Biochemist: What are the two sequences?

Structural biologist: The target is a bacterial ester cyclase: MGDVMDTSKAVIQRFNREVIENGDMAAFAELVAPDFVNHSAPPGVSPGPDGFAGFFTGMLHPALSDIRVHIHEQIEENGKVVTRKTIEATHTGAFFGQPASGKRIAIHAMDIVVVRDGKYAEHWSCADLYGALAQIRAA

The starting design is a 68-residue minibinder: DFDEDDEEFFEEVRASVREDLPGFLKLTFKDEDAFDDFMEDAVKEYRPLGDPEDVVEAVKHQLMSAFL

The two are predicted to dock like this:
Amino acid sequence: MGDVMDTSKAVIQRFNREVIENGDMAAFAELVAPDFVNHSAPPGVSPGPDGFAGFFTGMLHPALSDIRVHIHEQIEENGKVVTRKTIEATHTGAFFGQPASGKRIAIHAMDIVVVRDGKYAEHWSCADLYGALAQIRAA
Amino acid sequence: DFDEDDEEFFEEVRASVREDLPGFLKLTFKDEDAFDDFMEDAVKEYRPLGDPEDVVEAVKHQLMSAFL
Repeated sequence: MGDVMDTSKAVIQRFNREVIENGDMAAFAELVAPDFVNHSAPPGVSPGPDGFAGFFTGMLHPALSDIRVHIHEQIEENGKVVTRKTIEATHTGAFFGQPASGKRIAIHAMDIVVVRDGKYAEHWSCADLYGALAQIRAA
Repeated sequence: DFDEDDEEFFEEVRASVREDLPGFLKLTFKDEDAFDDFMEDAVKEYRPLGDPEDVVEAVKHQLMSAFL
């Protein structure tokens, strides 16, 4: 049960490419542990794999097309990998109540992930929705 | 008549969040009671922003920030 950081960074890079960019939910099922916990889920949101998948299938992918994730850096400490990234996409569907604008937008985000046995086991995150909405609303 | 204003405010914010995120809420919250409990806590937290639209946006920001 090794916690190899190069392997952990690779799993996270694969998740960002296959799941976030490409919408591949078979890859989601492969990469996310059945006992996965999203520690950033607020009370009432399911913190397991189903709630995590539901964000992608129910909000992100219906709203955004041509998604490109730019990983700027990954930092490891104590079995946790911090990823600083920008999610670039075209706003082609309703996004948090904003009707499709056709604009190219950038969402700045950071997450912390624990990979265990080659799969996402634990997750924390923060993303800048206000910045994304400001881009959509700009004249 | 604070109770009436607070109930109308809560109902406006809850309705707006539900309208803006229908697929997301259905797939991520355990059930309707869990969503209502979350909304009660969130509206209480963000009520000082004043305008219902600002509270709706803060709630949506909290929800999005949890997953990316």

All structures and outcomes here are computed, so any effect on binding is a prediction rather than a measurement.

Biochemist: Where does the binder sit?

Structural biologist: Its fourth helix and tail occupy a pocket lined by the target's Phe55, Ile87, Ser125, Ala127 and Leu129. Its middle section covers the target's Pro42 to Ser46 loop and the helix carrying Gly54.

Biochemist: What does Glu57Ile + Ala58Arg + Leu63Phe + Ala66Leu do to the binder?

Structural biologist: Glu57 forms a salt bridge with target Arg137, Ala66's backbone hydrogen-bonds to target Asn38 and Ser125, and the other two make only glancing contact. The design underperforms badly in silico, with no reliable pose. Lost charge pairing or crowding could be responsible.

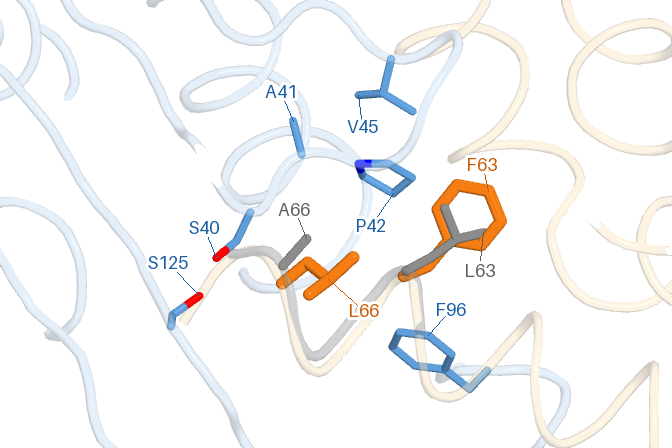
Ala66Leu and Leu63Phe near target Ser40, Pro42 and Val45, with old side chains gray, new ones orange and target residues blue. These views use one predicted model apiece and draw its polar contacts as dashes; the text counts only contacts that most of the models share.

Biochemist: And Leu21Lys + Leu27Met + Ala58Leu + Leu63Met?

Structural biologist: Leu21 rests on target Phe96 and Leu27 on Gly54, while the others graze the surface. In silico, this underperforms by a wide margin. Lys21 shifts to target Met59 and Leu58 engages Tyr130, but binder Thr28 loses contacts. No single change can be blamed.

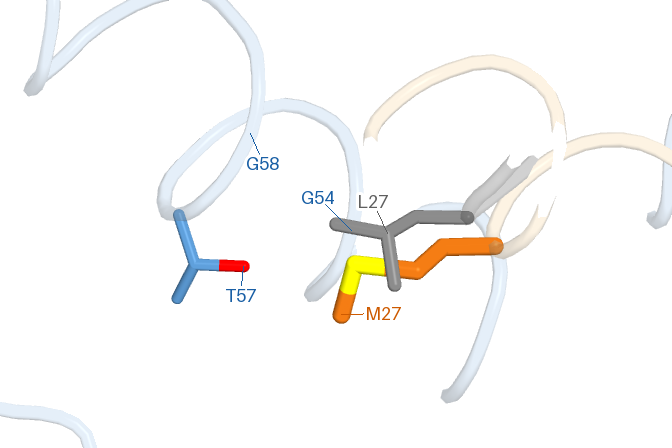
Leu27Met beside target Gly54, Thr57 and Gly58.

Biochemist: What about Leu68Asp?

Structural biologist: This terminal leucine nestles among target Phe55, Leu60, Ile87 and Ala127. The change underperforms severely in silico and leaves the pose uncertain, probably because burying a carboxylate in a greasy pocket is costly.

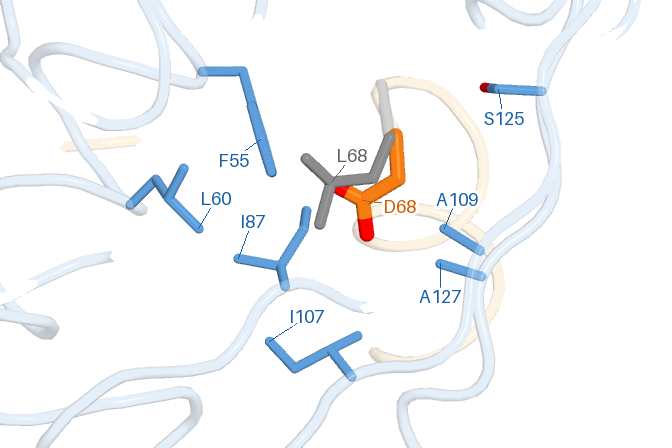
Leu68Asp among target Phe55, Leu60, Ile87 and Ala127.

Biochemist: Asp20Leu?

Structural biologist: Asp20, in the first helix, lies against target Gly97. The design underperforms in silico. Leucine reaches only that same glycine, so it likely adds exposed hydrophobic surface for no return.

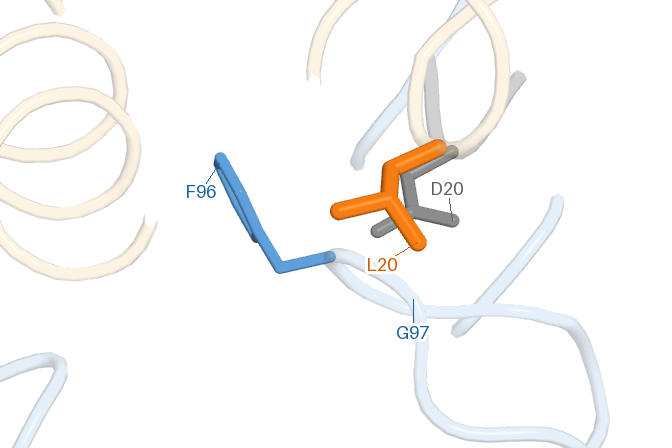
Asp20Leu near target Phe96 and Gly97.

Biochemist: How does Asp20Ser + Leu27Phe + Leu63Tyr + Leu68Met fare?

Structural biologist: The originals meet, respectively, the target's Gly97, Gly54, the fringe of Pro42 and the pocket. The combination underperforms heavily in silico. Tyr63 reaches target Phe55, Met59 and Phe96, but Met68 lacks the backbone bond to Ser125, and binder Phe24 leaves Phe55. The added bulk may displace existing contacts.

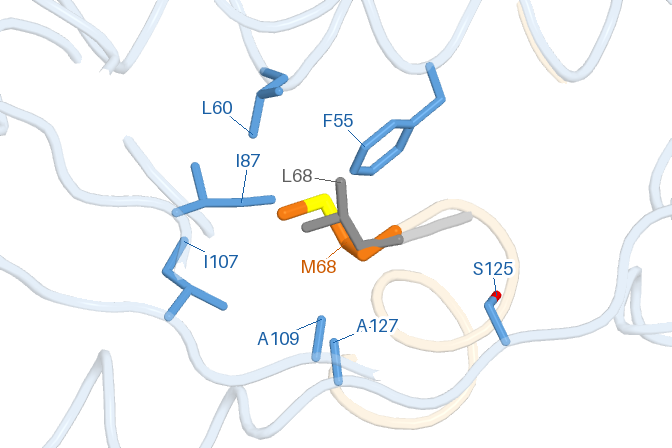
Leu68Met among target Phe55, Leu60, Ile87 and Ile107.

Biochemist: What happens with Ala66Pro?

Structural biologist: Ala66 touches target Ser40 and bonds through its backbone to Asn38 and Ser125. Proline underperforms in silico. It adds contact with target Pro42, but binder residues 65 and 66 both lose their Ser125 bonds, perhaps a costly trade in this sequence.

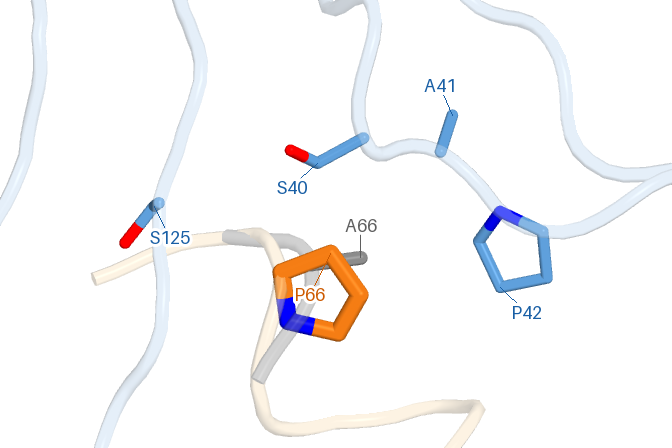
Ala66Pro near target Ser40, Pro42 and Ser125.

Biochemist: And next door, Ser65Gln?

Structural biologist: Ser65 lies along the target strand from Ser125 to Ala127. The design ties with the incumbent in silico. Glutamine keeps the Ser125 bond and Cys126 contact but drops the Ala127 bond, suggesting that one is dispensable.

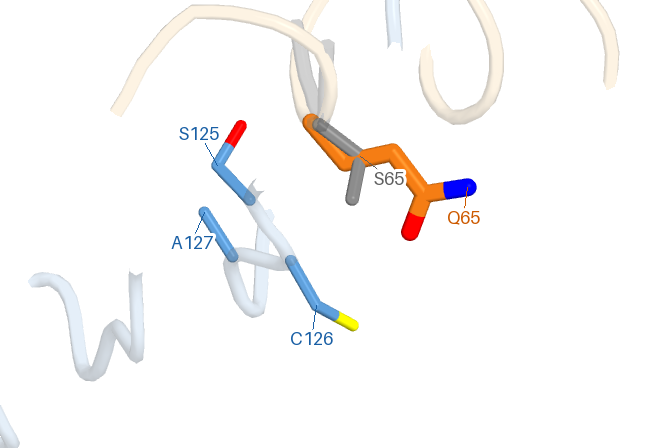
Ser65Gln beside target Ser125, Cys126 and Ala127.

Biochemist: Phe38Trp?

Structural biologist: Binder Phe38, in the third helix, leans on target Pro42. Tryptophan underperforms in silico. It also reaches Pro43, but binder Leu27 leaves target Gly54 and Thr28 loses a bond to Ser46, as though the larger ring nudges the binder aside.

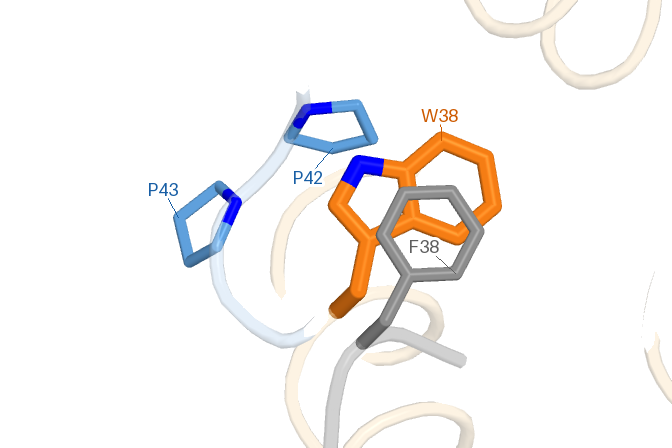
Phe38Trp against target Pro42 and Pro43.

Biochemist: What of Asp20Pro + Gly23Lys + Lys30Gln + Lys60Met?

Structural biologist: Asp20 meets target Gly97, Gly23 skims Gly58, Lys30 brushes Gly44 and Ser46, and Lys60 bonds to Phe96's backbone. In silico, performance is about unchanged. Lys23 and Gln30 gain hydrogen bonds to target Thr57 and Gly44, while Met60 loses the Phe96 bond, so the effects may cancel.

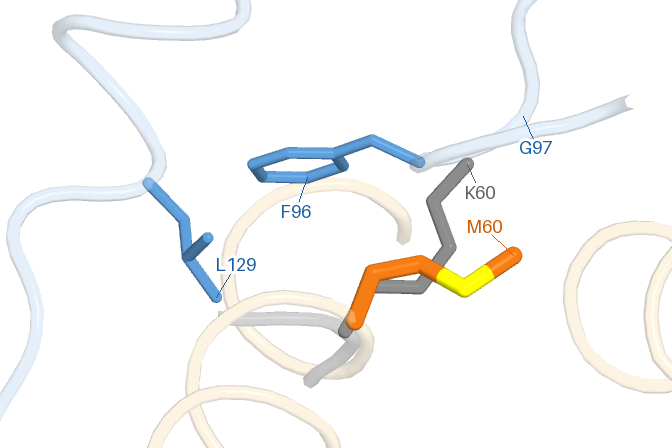
Lys60Met near target Phe96, Gly97 and Leu129.

Biochemist: And Asp20Phe?

Structural biologist: Again the aspartate starts against target Gly97. This underperforms in silico. The ring takes up target Phe96 while binder Leu21 loses it, so a large hydrophobe here seems to add nothing useful.

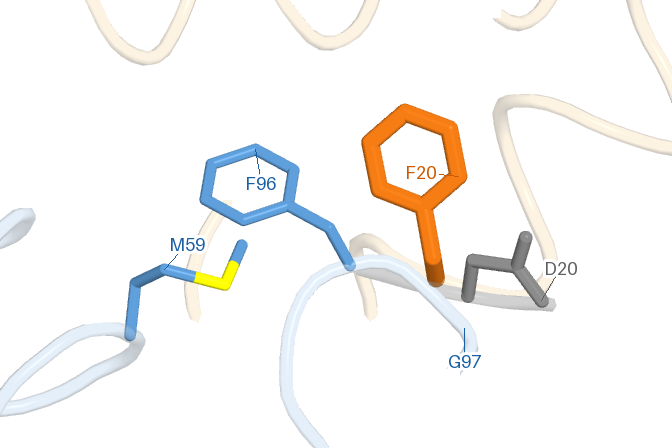
Asp20Phe near target Met59, Phe96 and Gly97.

Biochemist: What does Phe10Leu do?

Structural biologist: Phe10, in the first helix, has no lasting contact with the target. The design outperforms the incumbent in silico and replaces it. Leucine makes no such contact either. Binder Lys30 gains target Ser46 and Leu68 loses a bond to Lys85, which doesn't explain the gain.

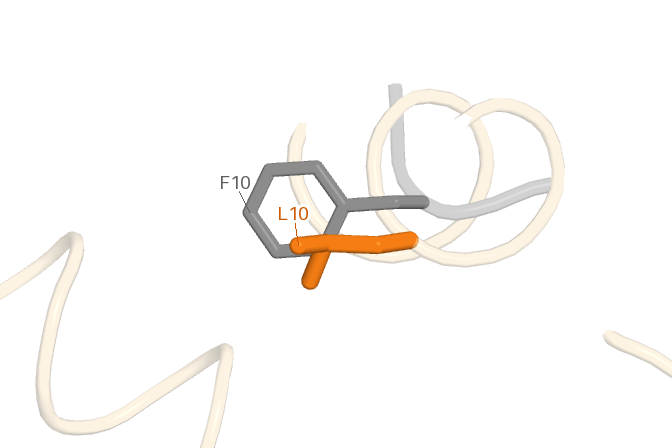
Phe10Leu, with no target residue close enough to draw.

Biochemist: His61Ile, on that background?

Structural biologist: His61 bonds to the backbone of target Ala127 and sits against Leu129 and Tyr130. Isoleucine underperforms in silico. It keeps that packing and adds target Phe96, but its side chain cannot hydrogen-bond, which probably matters here.

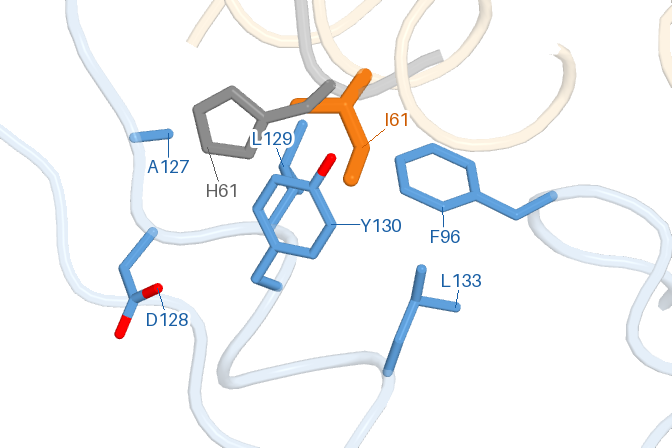
His61Ile near target Phe96, Ala127, Leu129 and Tyr130.

Biochemist: Phe67Thr?

Structural biologist: This tail residue contacts target Val45, Phe52 and Phe55. The design underperforms sharply in silico. Threonine still meets both rings, plus Phe56, but presumably fills the aromatic cavity poorly, and binder Leu68 loses its bond to target Ser125.

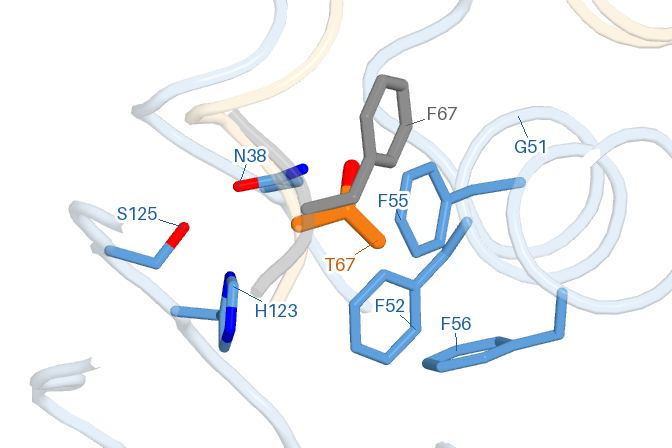
Phe67Thr among target Phe52, Phe55, Phe56 and Ser125.

Biochemist: How about Lys30Leu + Lys60Gln + Met64Leu + Ala66Pro?

Structural biologist: On the target, Lys30 meets Gly44 and Ser46, Lys60 meets Phe96, Met64 contacts Phe95, Phe96, Ile107 and Leu129, and Ala66 bonds to Asn38 and Ser125. The set outperforms in silico and becomes the incumbent. Leu30 adds packing against target Gly44, Gln60 bonds to Gly97, Leu64 turns toward Phe55 and Met59, and Pro66 reaches Pro42.

Biochemist: Didn't that proline underperform earlier?

Structural biologist: Alone, yes. Either its effect depends on context or the other changes outweigh it. A closer overall fit is plausible, but no one change gets the credit.

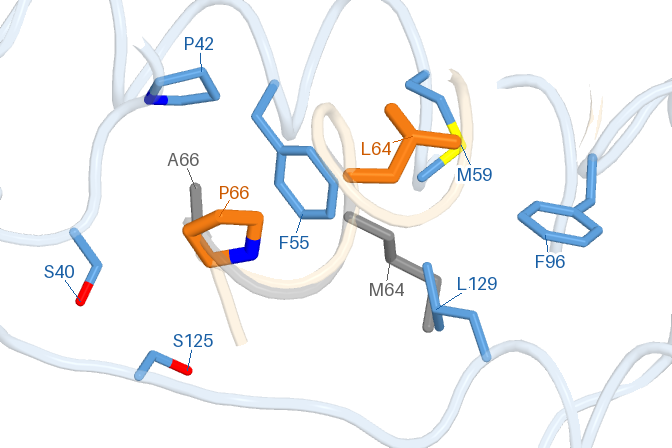
Ala66Pro and Met64Leu near target Pro42, Phe55, Met59 and Ser125.

Biochemist: What about Leu21Glu?

Structural biologist: Leu21 now only grazes target Met59. In silico, the design underperforms. Glutamate bonds to target Phe96's backbone, but that may not repay placing a charge beside hydrophobic residues.

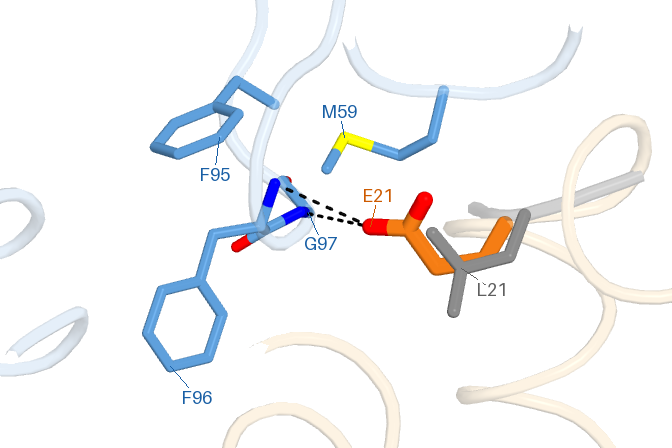
Leu21Glu near target Met59, Phe95 and Phe96.

Biochemist: Leu27Trp?

Structural biologist: Leu27, in the second helix, covers target Gly54. The change greatly underperforms in silico. Tryptophan hardly engages the target, and binder Thr28 loses target Gly51 and Gly54. The ring is probably too large for such close helix packing.

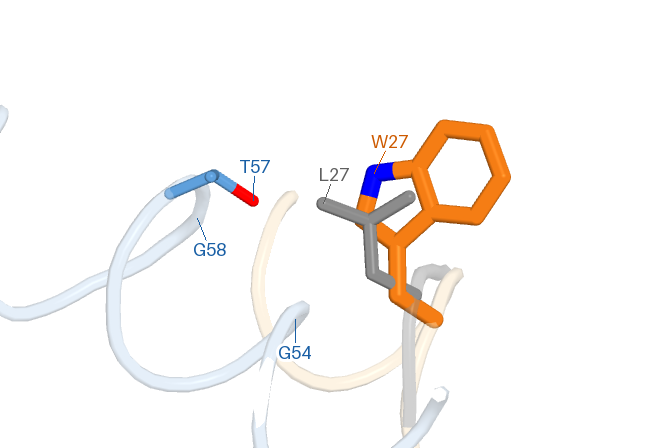
Leu27Trp beside target Gly54, Thr57 and Gly58.

Biochemist: And Phe29Lys?

Structural biologist: This loop residue lies over target Gly44 and Val45. Lysine underperforms by a large margin in silico. It moves to target Asp50, and binder Leu30 loses Gly44 and Ser46, suggesting the ring holds the two loops together.

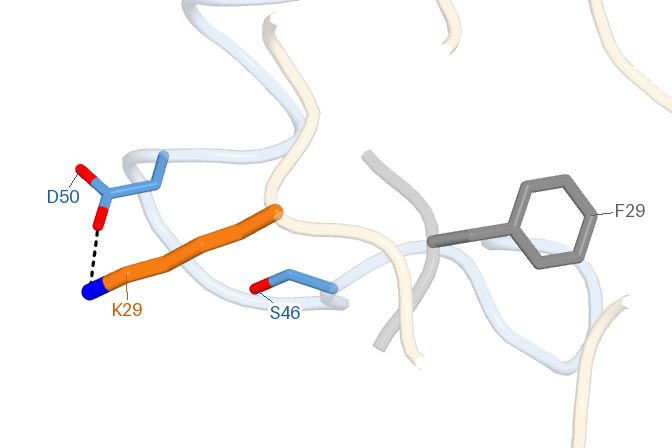
Phe29Lys near target Ser46 and Asp50, with the old binder laid onto the new pose.

Biochemist: What does Gly23Lys do alone?

Structural biologist: Gly23 only skims target Gly58. The design outperforms the incumbent in silico and is kept. Lysine now packs against Gly58, although binder Phe24 loses its backbone bond there. Replacing glycine may also steady the second helix.

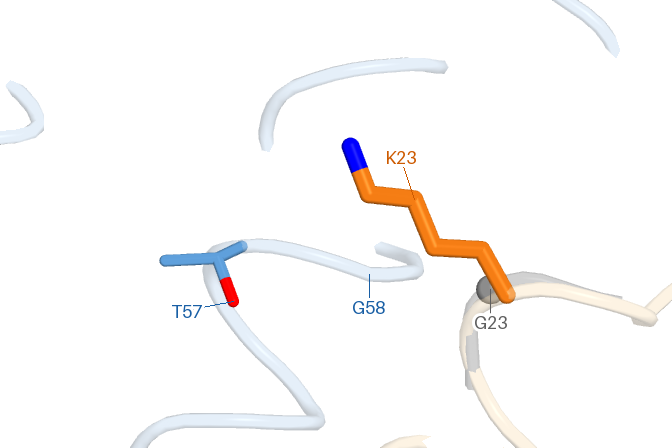
Gly23Lys beside target Thr57 and Gly58.

Biochemist: Which design comes out best overall?

Structural biologist: That one, carrying Phe10Leu + Gly23Lys + Lys30Leu + Lys60Gln + Met64Leu + Ala66Pro. It far outperforms the start in silico, with a confidently predicted interface: DFDEDDEEFLEEVRASVREDLPKFLKLTFLDEDAFDDFMEDAVKEYRPLGDPEDVVEAVQHQLLSPFL

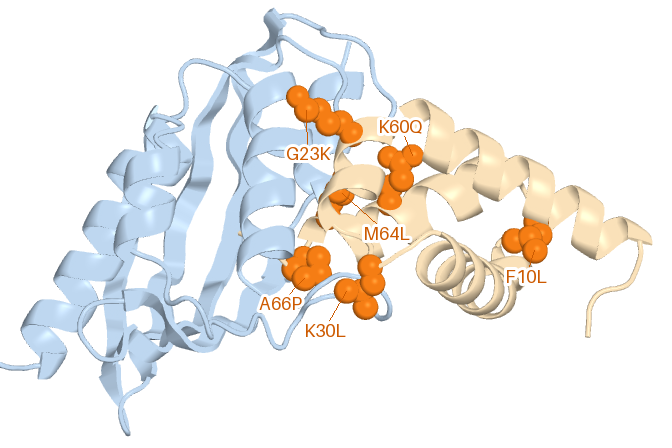
The final complex, with the target pale blue, the binder pale orange and side chains that differ from the start as orange spheres.

Biochemist: So what does this target want from a binder?

Structural biologist: The predictions favor a hydrophobic tail, with Phe67 against target Phe52 and Phe55, Leu68 in the pocket, and both backbones bonded to target Ser125. They favor histidine's hydrogen bonding at binder position 61, phenylalanines at 29 and 38 over the target's loop, and leucine at 27 and lysine at 23 against its helix glycines. Leu10 helps for unclear reasons, while Leu30, Gln60, Leu64 and Pro66 are supported only as a group.

They argue against small polar or charged residues at 67 and 68, charges at 21 and 29, tryptophan at 27 or 38, and large hydrophobes at 20.